The target is a bacterial thioredoxin.

Target sequence: MSDKLHFVCPHCHTTNRIAVDQLGSAPDCGSCHQPLVTGQPVALDAQSFARHVGRSQVPVVVDFWAPWCGPCRMMAPAFEQAAQALAPGVQLAKLDTEAHPHAAAPWNIRSIPTMVVFKEGREIARVSGALPAGEIVRWVRSVV

Starting minibinder sequence: SEEERREVLRMLEANREGFAEFVRKYIDRLSREELERLFFKRFGIFPHNEEERELWREFFDEIYDELNR

The predicted pose of the binder on its target:
């Protein structure tokens, strides 16, 4: 009998309770019926940011970025590659600080891009500056 | 701290072109004071104390003076 965890749907942001050993079996969201494991970053707004950080029982890595930030745009493909490599045990997400400044403010982001690893609603690590995909993956694995 | 100061300076230099584009967009339409106010309205979430805000203000002044020549 497997332990269960709360997994927040990347599509509708509903919290799902799924067995840990079911993560590899392409589980669907009980609410919207789309696949829970996508291997892609989820784009967050203020409400879904609170849901993923506050409810998810897998680590969530948030890329704090903005459209005017050249290094942020250059890192985007690497972050997508890292999302694929780290699924299903880690969910990567993006928060546009231009569109959602109030969601970013409590986390004292002083530079972008900055990636923050959240686990059970708490920040456990951060790194600032653009990184290639291999370095993102190695860094995340070293702190989760 | 010195580490936080270096992070702010790195951020400003890494994104210089984006900040310059913003200033360039408004420099002929707004007074310096109005443009500085708009600049901090848009980017002011990043400095967290007066020391950091002063680094940002010095950066704004540098960009403004370069574009206004």
């Amino acid at each position: 009998m497997s332990d269960k965890l709360h997994f927040v749907c990347p599509h509708c942001h509903t919290t799902n309770r799924i067995a840990v050993d079911q993560l590899g079996s392409a589980p669907d969201c009980g609410s919207c019926h789309q696949p829970l494991v996508t291997g892609q970053p989820v784009a967050l707004d203020a409400q879904s940011f609170a849901r993923h950080v506050g409810r998810s029982q897998v680590p969530v890595v948030v890329d704090f970025w903005a459209p005017w930030c050249g290094p942020c745009r250059m890192m985007a493909p690497a972050f997508e590659q890292a999302a694929q490599a780290l699924a299903p045990g880690v969910q990567l997400a993006k928060l546009d600080t231009e569109a959602h400044p109030h969601a970013a403010a409590p986390w004292n982001i002083r530079s972008i891009p900055t990636m923050v690893v959240f686990k059970e609603g708490r920040e456990i690590a951060r790194v600032s500056g653009a990184l290639p995909a291999g370095e993102i993956v190695r860094w995340v694995r070293s702190v989760v | 701290s010195e580490e936080e100061r270096r992070e702010v300076l790195r951020m400003l230099e890494a994104n210089r072109e984006g900040f310059a584009e913003f200033v360039r967009k408004y420099i002929d339409r707004l007074s310096r004071e109005e443009l500085e106010r708009l600049f901090f309205k848009r980017f002011g979430i990043f400095p967290h104390n007066e020391e950091e805000r002063e680094l940002w203000r010095e950066f704004f002044d540098e960009i403004y003076d370069e574009l206004n020549r």

All structures and binding effects described here are computed estimates that would need confirming by experiment.

The predicted effect of M11R on affinity is strongly detrimental. In the starting design, Met11 on the binder's first helix rests against the target's Trp68 and Ser111. With arginine there, the variant cannot be placed reliably on the target, so it has no new contacts to read. The likely problem is that a charged group replaces a nonpolar one where it would be partly shielded from water. The starting sequence remains the working design.

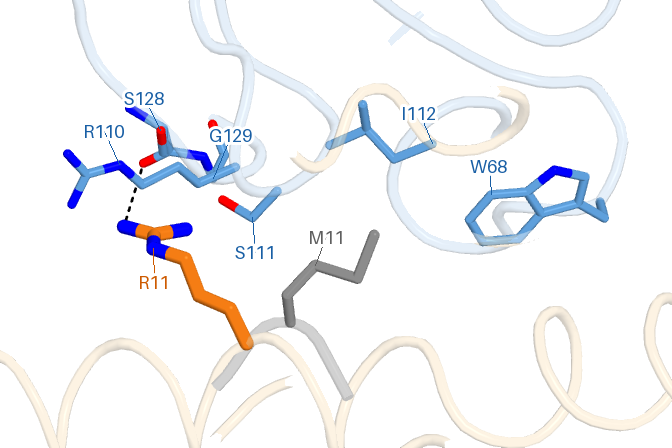
M11R near the target's Trp68, Ser111 and Ile112, with the old side chain in gray, the new one in orange and target residues in blue. Here and below, any dashes link polar atoms that lie close in one sampled model; the discussion ignores those that don't recur across predictions.

In summary, N15D is a large predicted setback. The binder's Asn15, one helical turn past Met11, lies against the target's Trp68 and Cys69, and the variant loses any well-defined binding position. Aspartate is almost the same size as asparagine, but it is negatively charged and its side chain cannot donate a hydrogen bond. This suggests that the site needs the neutral amide as well as the shape.

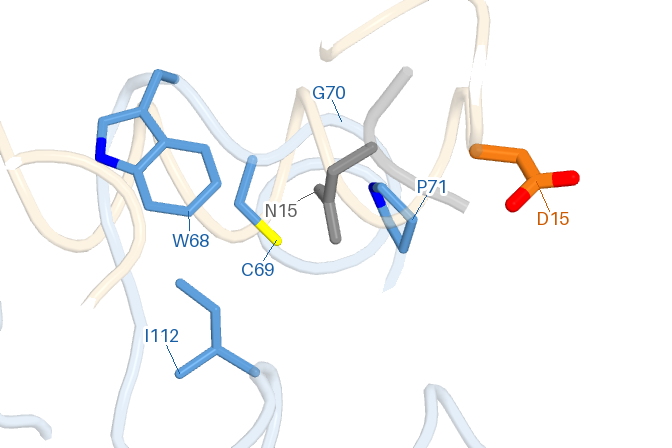
N15D overlaid on the working design's pose, near the target's Trp68, Cys69, Pro71 and Ile112.

The short version for E7V with F43I is that binding is likely much worse. In the working design, Glu7 lies along the target's Arg110 and Ser111 and hydrogen bonds to Ser111 and Ser128, while Phe43 on the binder's second helix meets the target's Trp68. Valine cannot make those hydrogen bonds, and isoleucine lacks the flat aromatic ring. Either loss could explain why no dependable complex emerges.

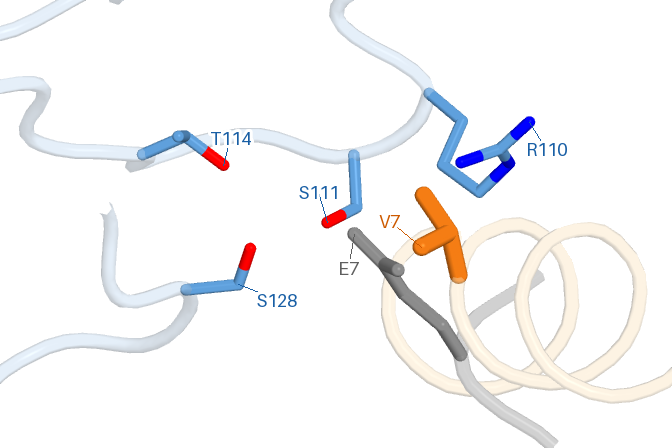
E7V overlaid on the working design's pose, near the target's Arg110, Ser111 and Ser128.

The modelled affinity of the N15D, F46L and H48S variant decreases sharply, and its placement is uncertain. The binder's Phe46 normally sits against the target's Trp68, Ile109, Arg110 and Ile112. His48, in the binder loop that follows, hydrogen bonds to the backbone of the target's Asn108 and Ile109. Leucine and serine would fill less of this space, but N15D is already very damaging alone, so the result says little about the other two mutations.

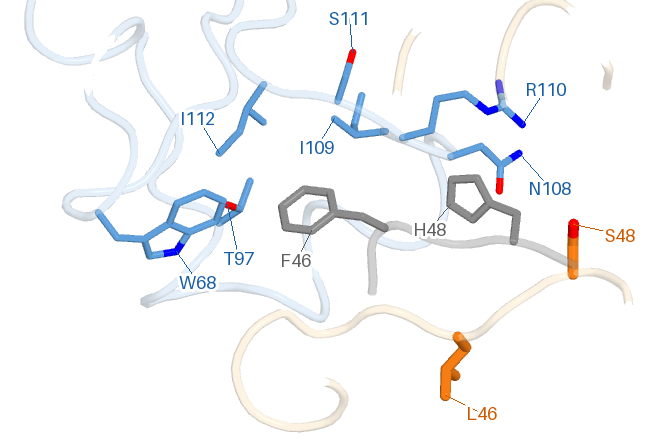
F46L and H48S overlaid on the working design's pose, near the target's Trp68, Asn108, Ile109, Arg110 and Ile112.

For E4Q, A14G and R42Q together, the model indicates severely impaired binding, with no trustworthy arrangement of the two proteins. The binder's Glu4 forms a salt bridge with the target's Arg110, and its Arg42 forms another with the target's Glu98. Glutamine removes the binder's charge from both pairs. The binder's Ala14 only grazes the target's Pro71, but glycine may loosen the first helix. The charge and helix effects cannot be separated here.

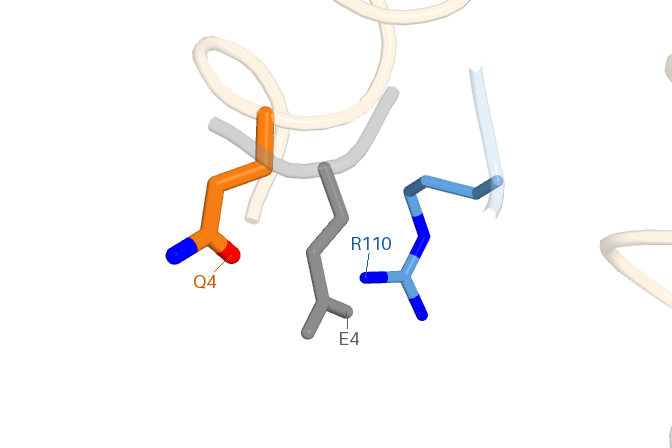
E4Q overlaid on the working design's pose, beside the target's Arg110.

The E4M and R42S variant is likely to bind far less avidly than the working design. It gives up the same salt bridges to the target's Arg110 and Glu98, this time with the binder's Ala14 intact, and again finds no clear place on the target. Methionine could still lie along the arginine but cannot pair with its charge, and serine is short and neutral. At least one of these charge pairs probably matters.

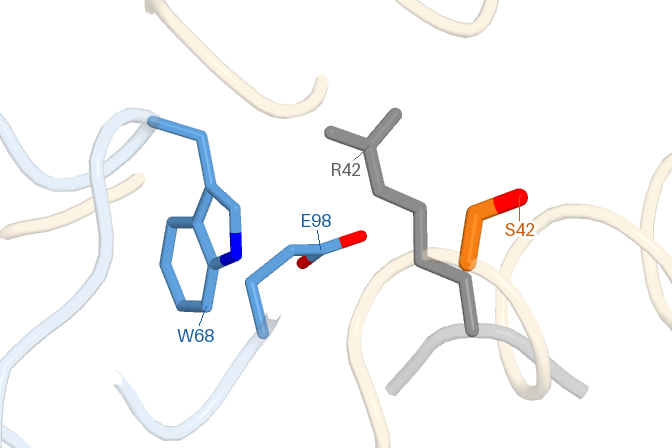
R42S overlaid on the working design's pose, near the target's Trp68 and Glu98.

The expected effect of G18V with F19W on affinity is highly detrimental. Both positions are on the binder's first helix beside the target's Trp68, which Gly18 brushes and Phe19 leans against. Both mutations add bulk, and the modelled complex becomes unreliable. Crowding around the tryptophan is a plausible cause, although either mutation could be responsible.

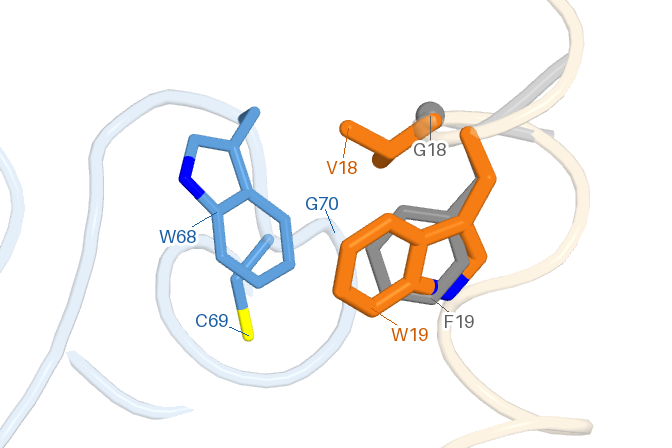
G18V and F19W overlaid on the working design's pose, near the target's Trp68, Cys69 and Gly70.

Taken together, E4R, M11F and E52D amount to a major predicted setback, leaving the binding mode unresolved. In the working design, Glu4 and the third helix's Glu52 both form salt bridges with the target's Arg110. E4R puts a like charge next to that arginine, and E52D shortens its remaining partner. M11F brings a rigid ring to the target's Trp68 and Ser111. Disrupted charge pairing is a reasonable explanation, and the ring's own effect cannot be read from this variant.

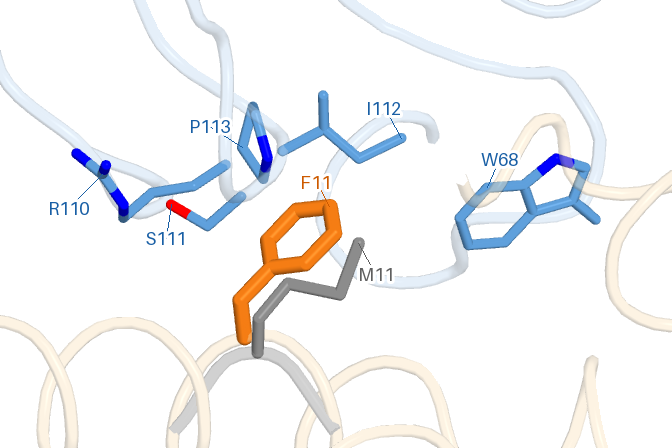
M11F overlaid on the working design's pose, near the target's Trp68, Arg110, Ser111 and Ile112.

In short, H48D likely means much worse binding. The binder's His48 lies against the target's Asn108 and Arg110 and hydrogen bonds to the backbone of Asn108 and Ile109. An acid might seem to suit the nearby arginine, yet the variant has no convincing docked position. Aspartate is shorter, has no ring and cannot donate a hydrogen bond from its side chain, so it probably cannot reproduce histidine's fit against this target loop.

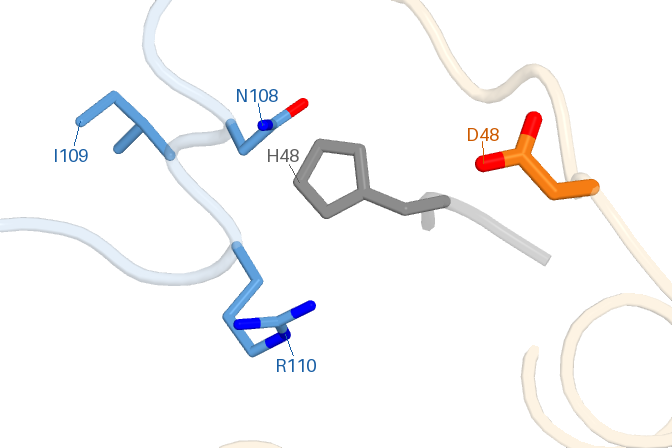
H48D overlaid on the working design's pose, near the target's Asn108, Ile109 and Arg110.

The F40L variant's predicted affinity drops steeply. Phe40, on the binder's second helix, makes no consistent contact with the target, so interface contacts do not explain why the complex becomes uncertain. The ring may support the binder's own fold and thereby help position its Phe43 and Phe46.

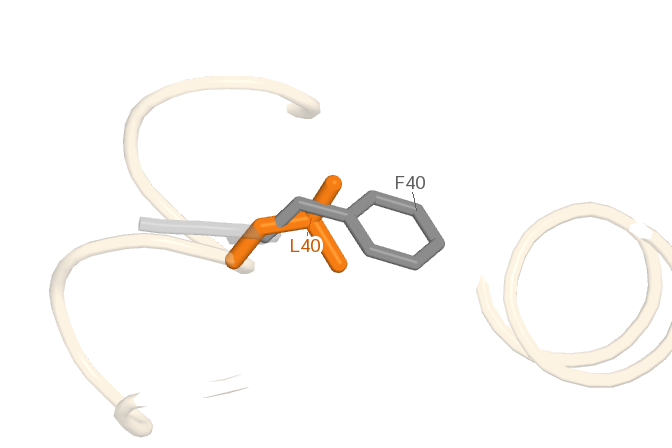
F40L overlaid on the working design's pose, with no target residue close enough to be drawn.

The model's verdict on E7R, F43M and F46L is heavily impaired binding, without a credible complex. E7R replaces the binder's hydrogen-bond acceptor for the target's Ser111 and Ser128 with a positive charge close to the target's Arg110. F43M and F46L remove aromatic rings from beside the target's Trp68 while keeping both positions hydrophobic. Each is a plausible liability, and none is isolated.

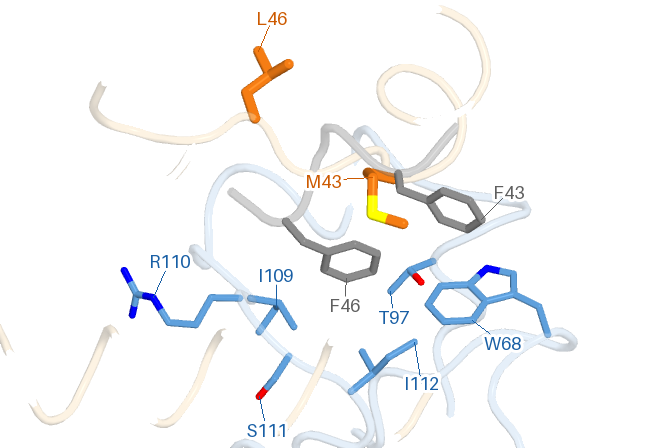
F46L and F43M overlaid on the working design's pose, near the target's Trp68, Ile109, Arg110 and Ile112.

The F43L variant is expected to bind much less avidly than the working design. This mutation alone changes the binder's ring at position 43, which rests on the target's Trp68, and it is enough to leave the docking in doubt. Together with the isoleucine and methionine variants, it suggests that hydrophobicity is insufficient here. The size or flat face of phenylalanine seems to be needed, whether against the tryptophan or within the binder.

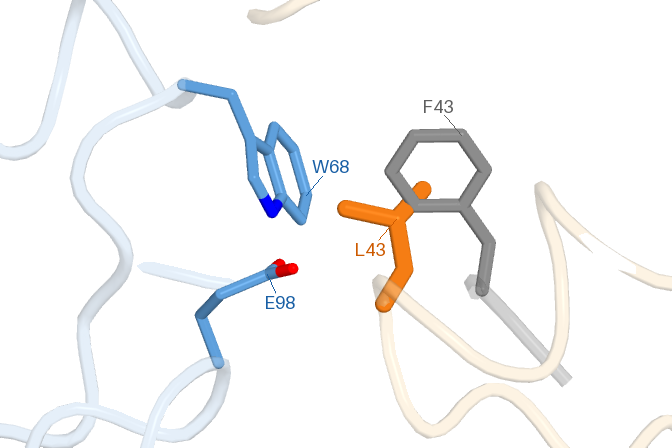
F43L overlaid on the working design's pose, near the target's Trp68 and Glu98.

The predicted effect of R42K on affinity is beneficial. The binder's Arg42 both lies against the target's Glu98 and forms a salt bridge with it, whereas Lys42 keeps only the salt bridge. Elsewhere, the binder's Val8 and Glu52 gain close contact with the target's Arg110. Unlike the glutamine and serine tried here, lysine preserves the positive charge, and its slimmer tip may let the binder settle better against Arg110. R42K is carried into the working design.

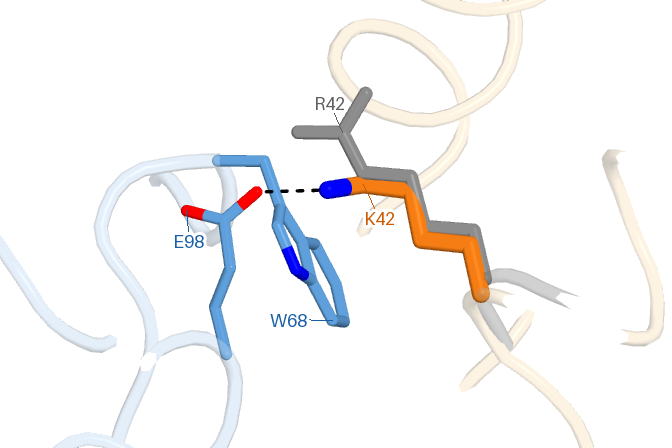
R42K near the target's Glu98 and Trp68.

In summary, M11F with P47I is a predicted improvement. The binder's Phe11 keeps methionine's contacts with the target's Trp68 and Ser111 and also reaches Ile112. Position 47, in a binder loop, has no regular target contact as either proline or isoleucine. The binder's Ile45 picks up the target's Thr97, while its Glu52 loses the recently gained packing on the target's Arg110.

The ring plausibly fills a nonpolar patch that suits arginine poorly, although a change in loop shape from P47I could also contribute. The earlier setback involving M11F may therefore reflect its companions, E4R and E52D, or the absence of R42K and P47I. Both M11F and P47I join the working design.

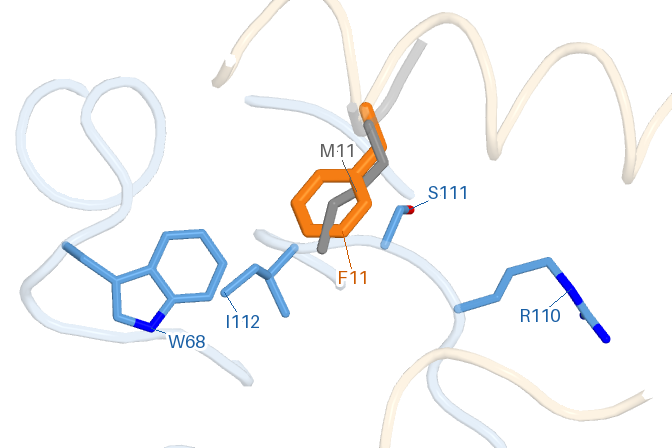
M11F near the target's Trp68, Arg110, Ser111 and Ile112.

The short version for K25E, W56H and F59A is likely better binding. Position 25 is on the binder's first helix, and positions 56 and 59 are on its third. None touches the target consistently before or after, so contacts do not account for the gain. The charge reversal or the smaller side chains may adjust how the helices sit together. All three mutations are carried forward.

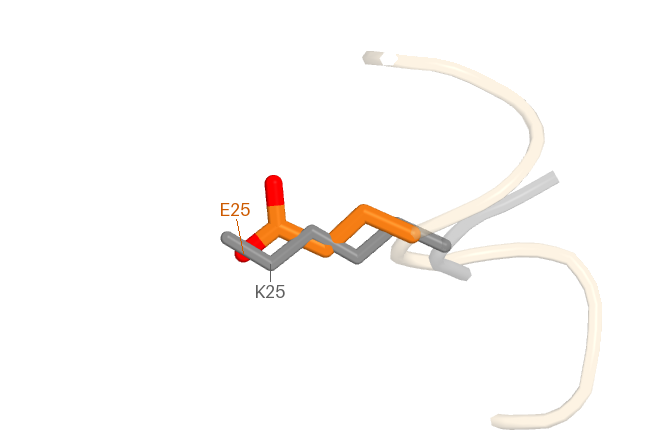
K25E, with no target residue close enough to be drawn.

The computed affinity of the F11L, I45K and F46L variant falls substantially, and its position on the target is no longer clear. The leucines remove the binder's two rings that contact both Trp68 and Ile112 on the target. I45K puts a charge where the binder's Ile45 meets the target's Thr97. F46L has accompanied a large predicted loss each time it appears, but always with other mutations, so its own cost is unknown. The working design is unchanged.

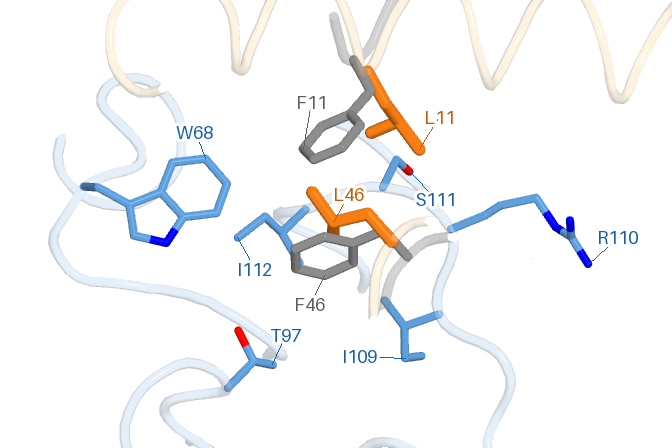
F46L and F11L overlaid on the working design's pose, near the target's Trp68, Ile109, Arg110, Ser111 and Ile112.

The best design overall carries M11F, K25E, R42K, P47I, W56H and F59A. It is predicted to bind far better than the starting design, with a confidently modelled interface.

Final sequence: SEEERREVLRFLEANREGFAEFVREYIDRLSREELERLFFKKFGIFIHNEEERELHREAFDEIYDELNR

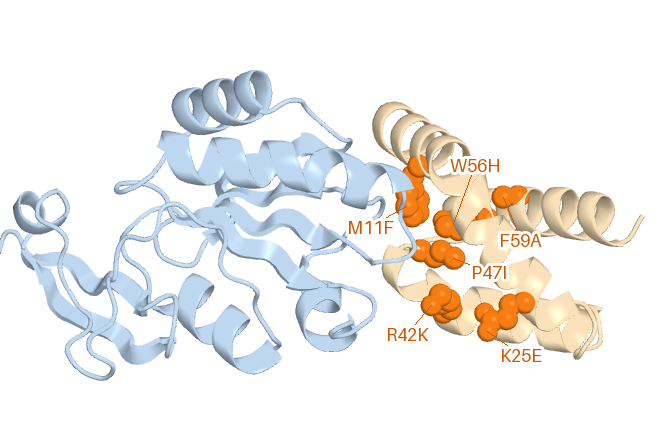
The final complex, with the target in pale blue, the binder in pale orange and side chains that differ from the start as orange spheres.

The predictions favor a binder that surrounds the target's Trp68 with aromatic rings, here Phe11, Phe19, Phe43 and Phe46, with Phe11 and Phe46 also reaching the target's Ile112. The evidence for needing a ring is most direct at binder position 43. Beside this cluster, they favor neutral side chains that can hydrogen bond to the target's backbone. In the final design, the binder's Asn15 bonds to the target's Ile112, and its His48 to the target's Ile109.

Around that core, the favored arrangement has the binder's Glu4 and Glu52 pairing with the target's Arg110, and its Glu7 hydrogen bonding to the target's Ser111 and Ser128. These acids were only changed alongside other residues, so their individual weights are uncertain. Lysine is preferred to arginine at binder position 42, opposite the target's Glu98, while the binder's Val8 and Ile45 add nonpolar contact with the target's Arg110 and Thr97, respectively.

The clearest things to avoid in the binder, according to the predictions, are arginine at position 11, aspartate at 15 or 48, and leucine at 43 or at 40, even though the latter makes no steady target contact. Combined mutations also argue, less directly, against removing the salt bridges, losing the ring at 46 or adding bulk at 18 and 19.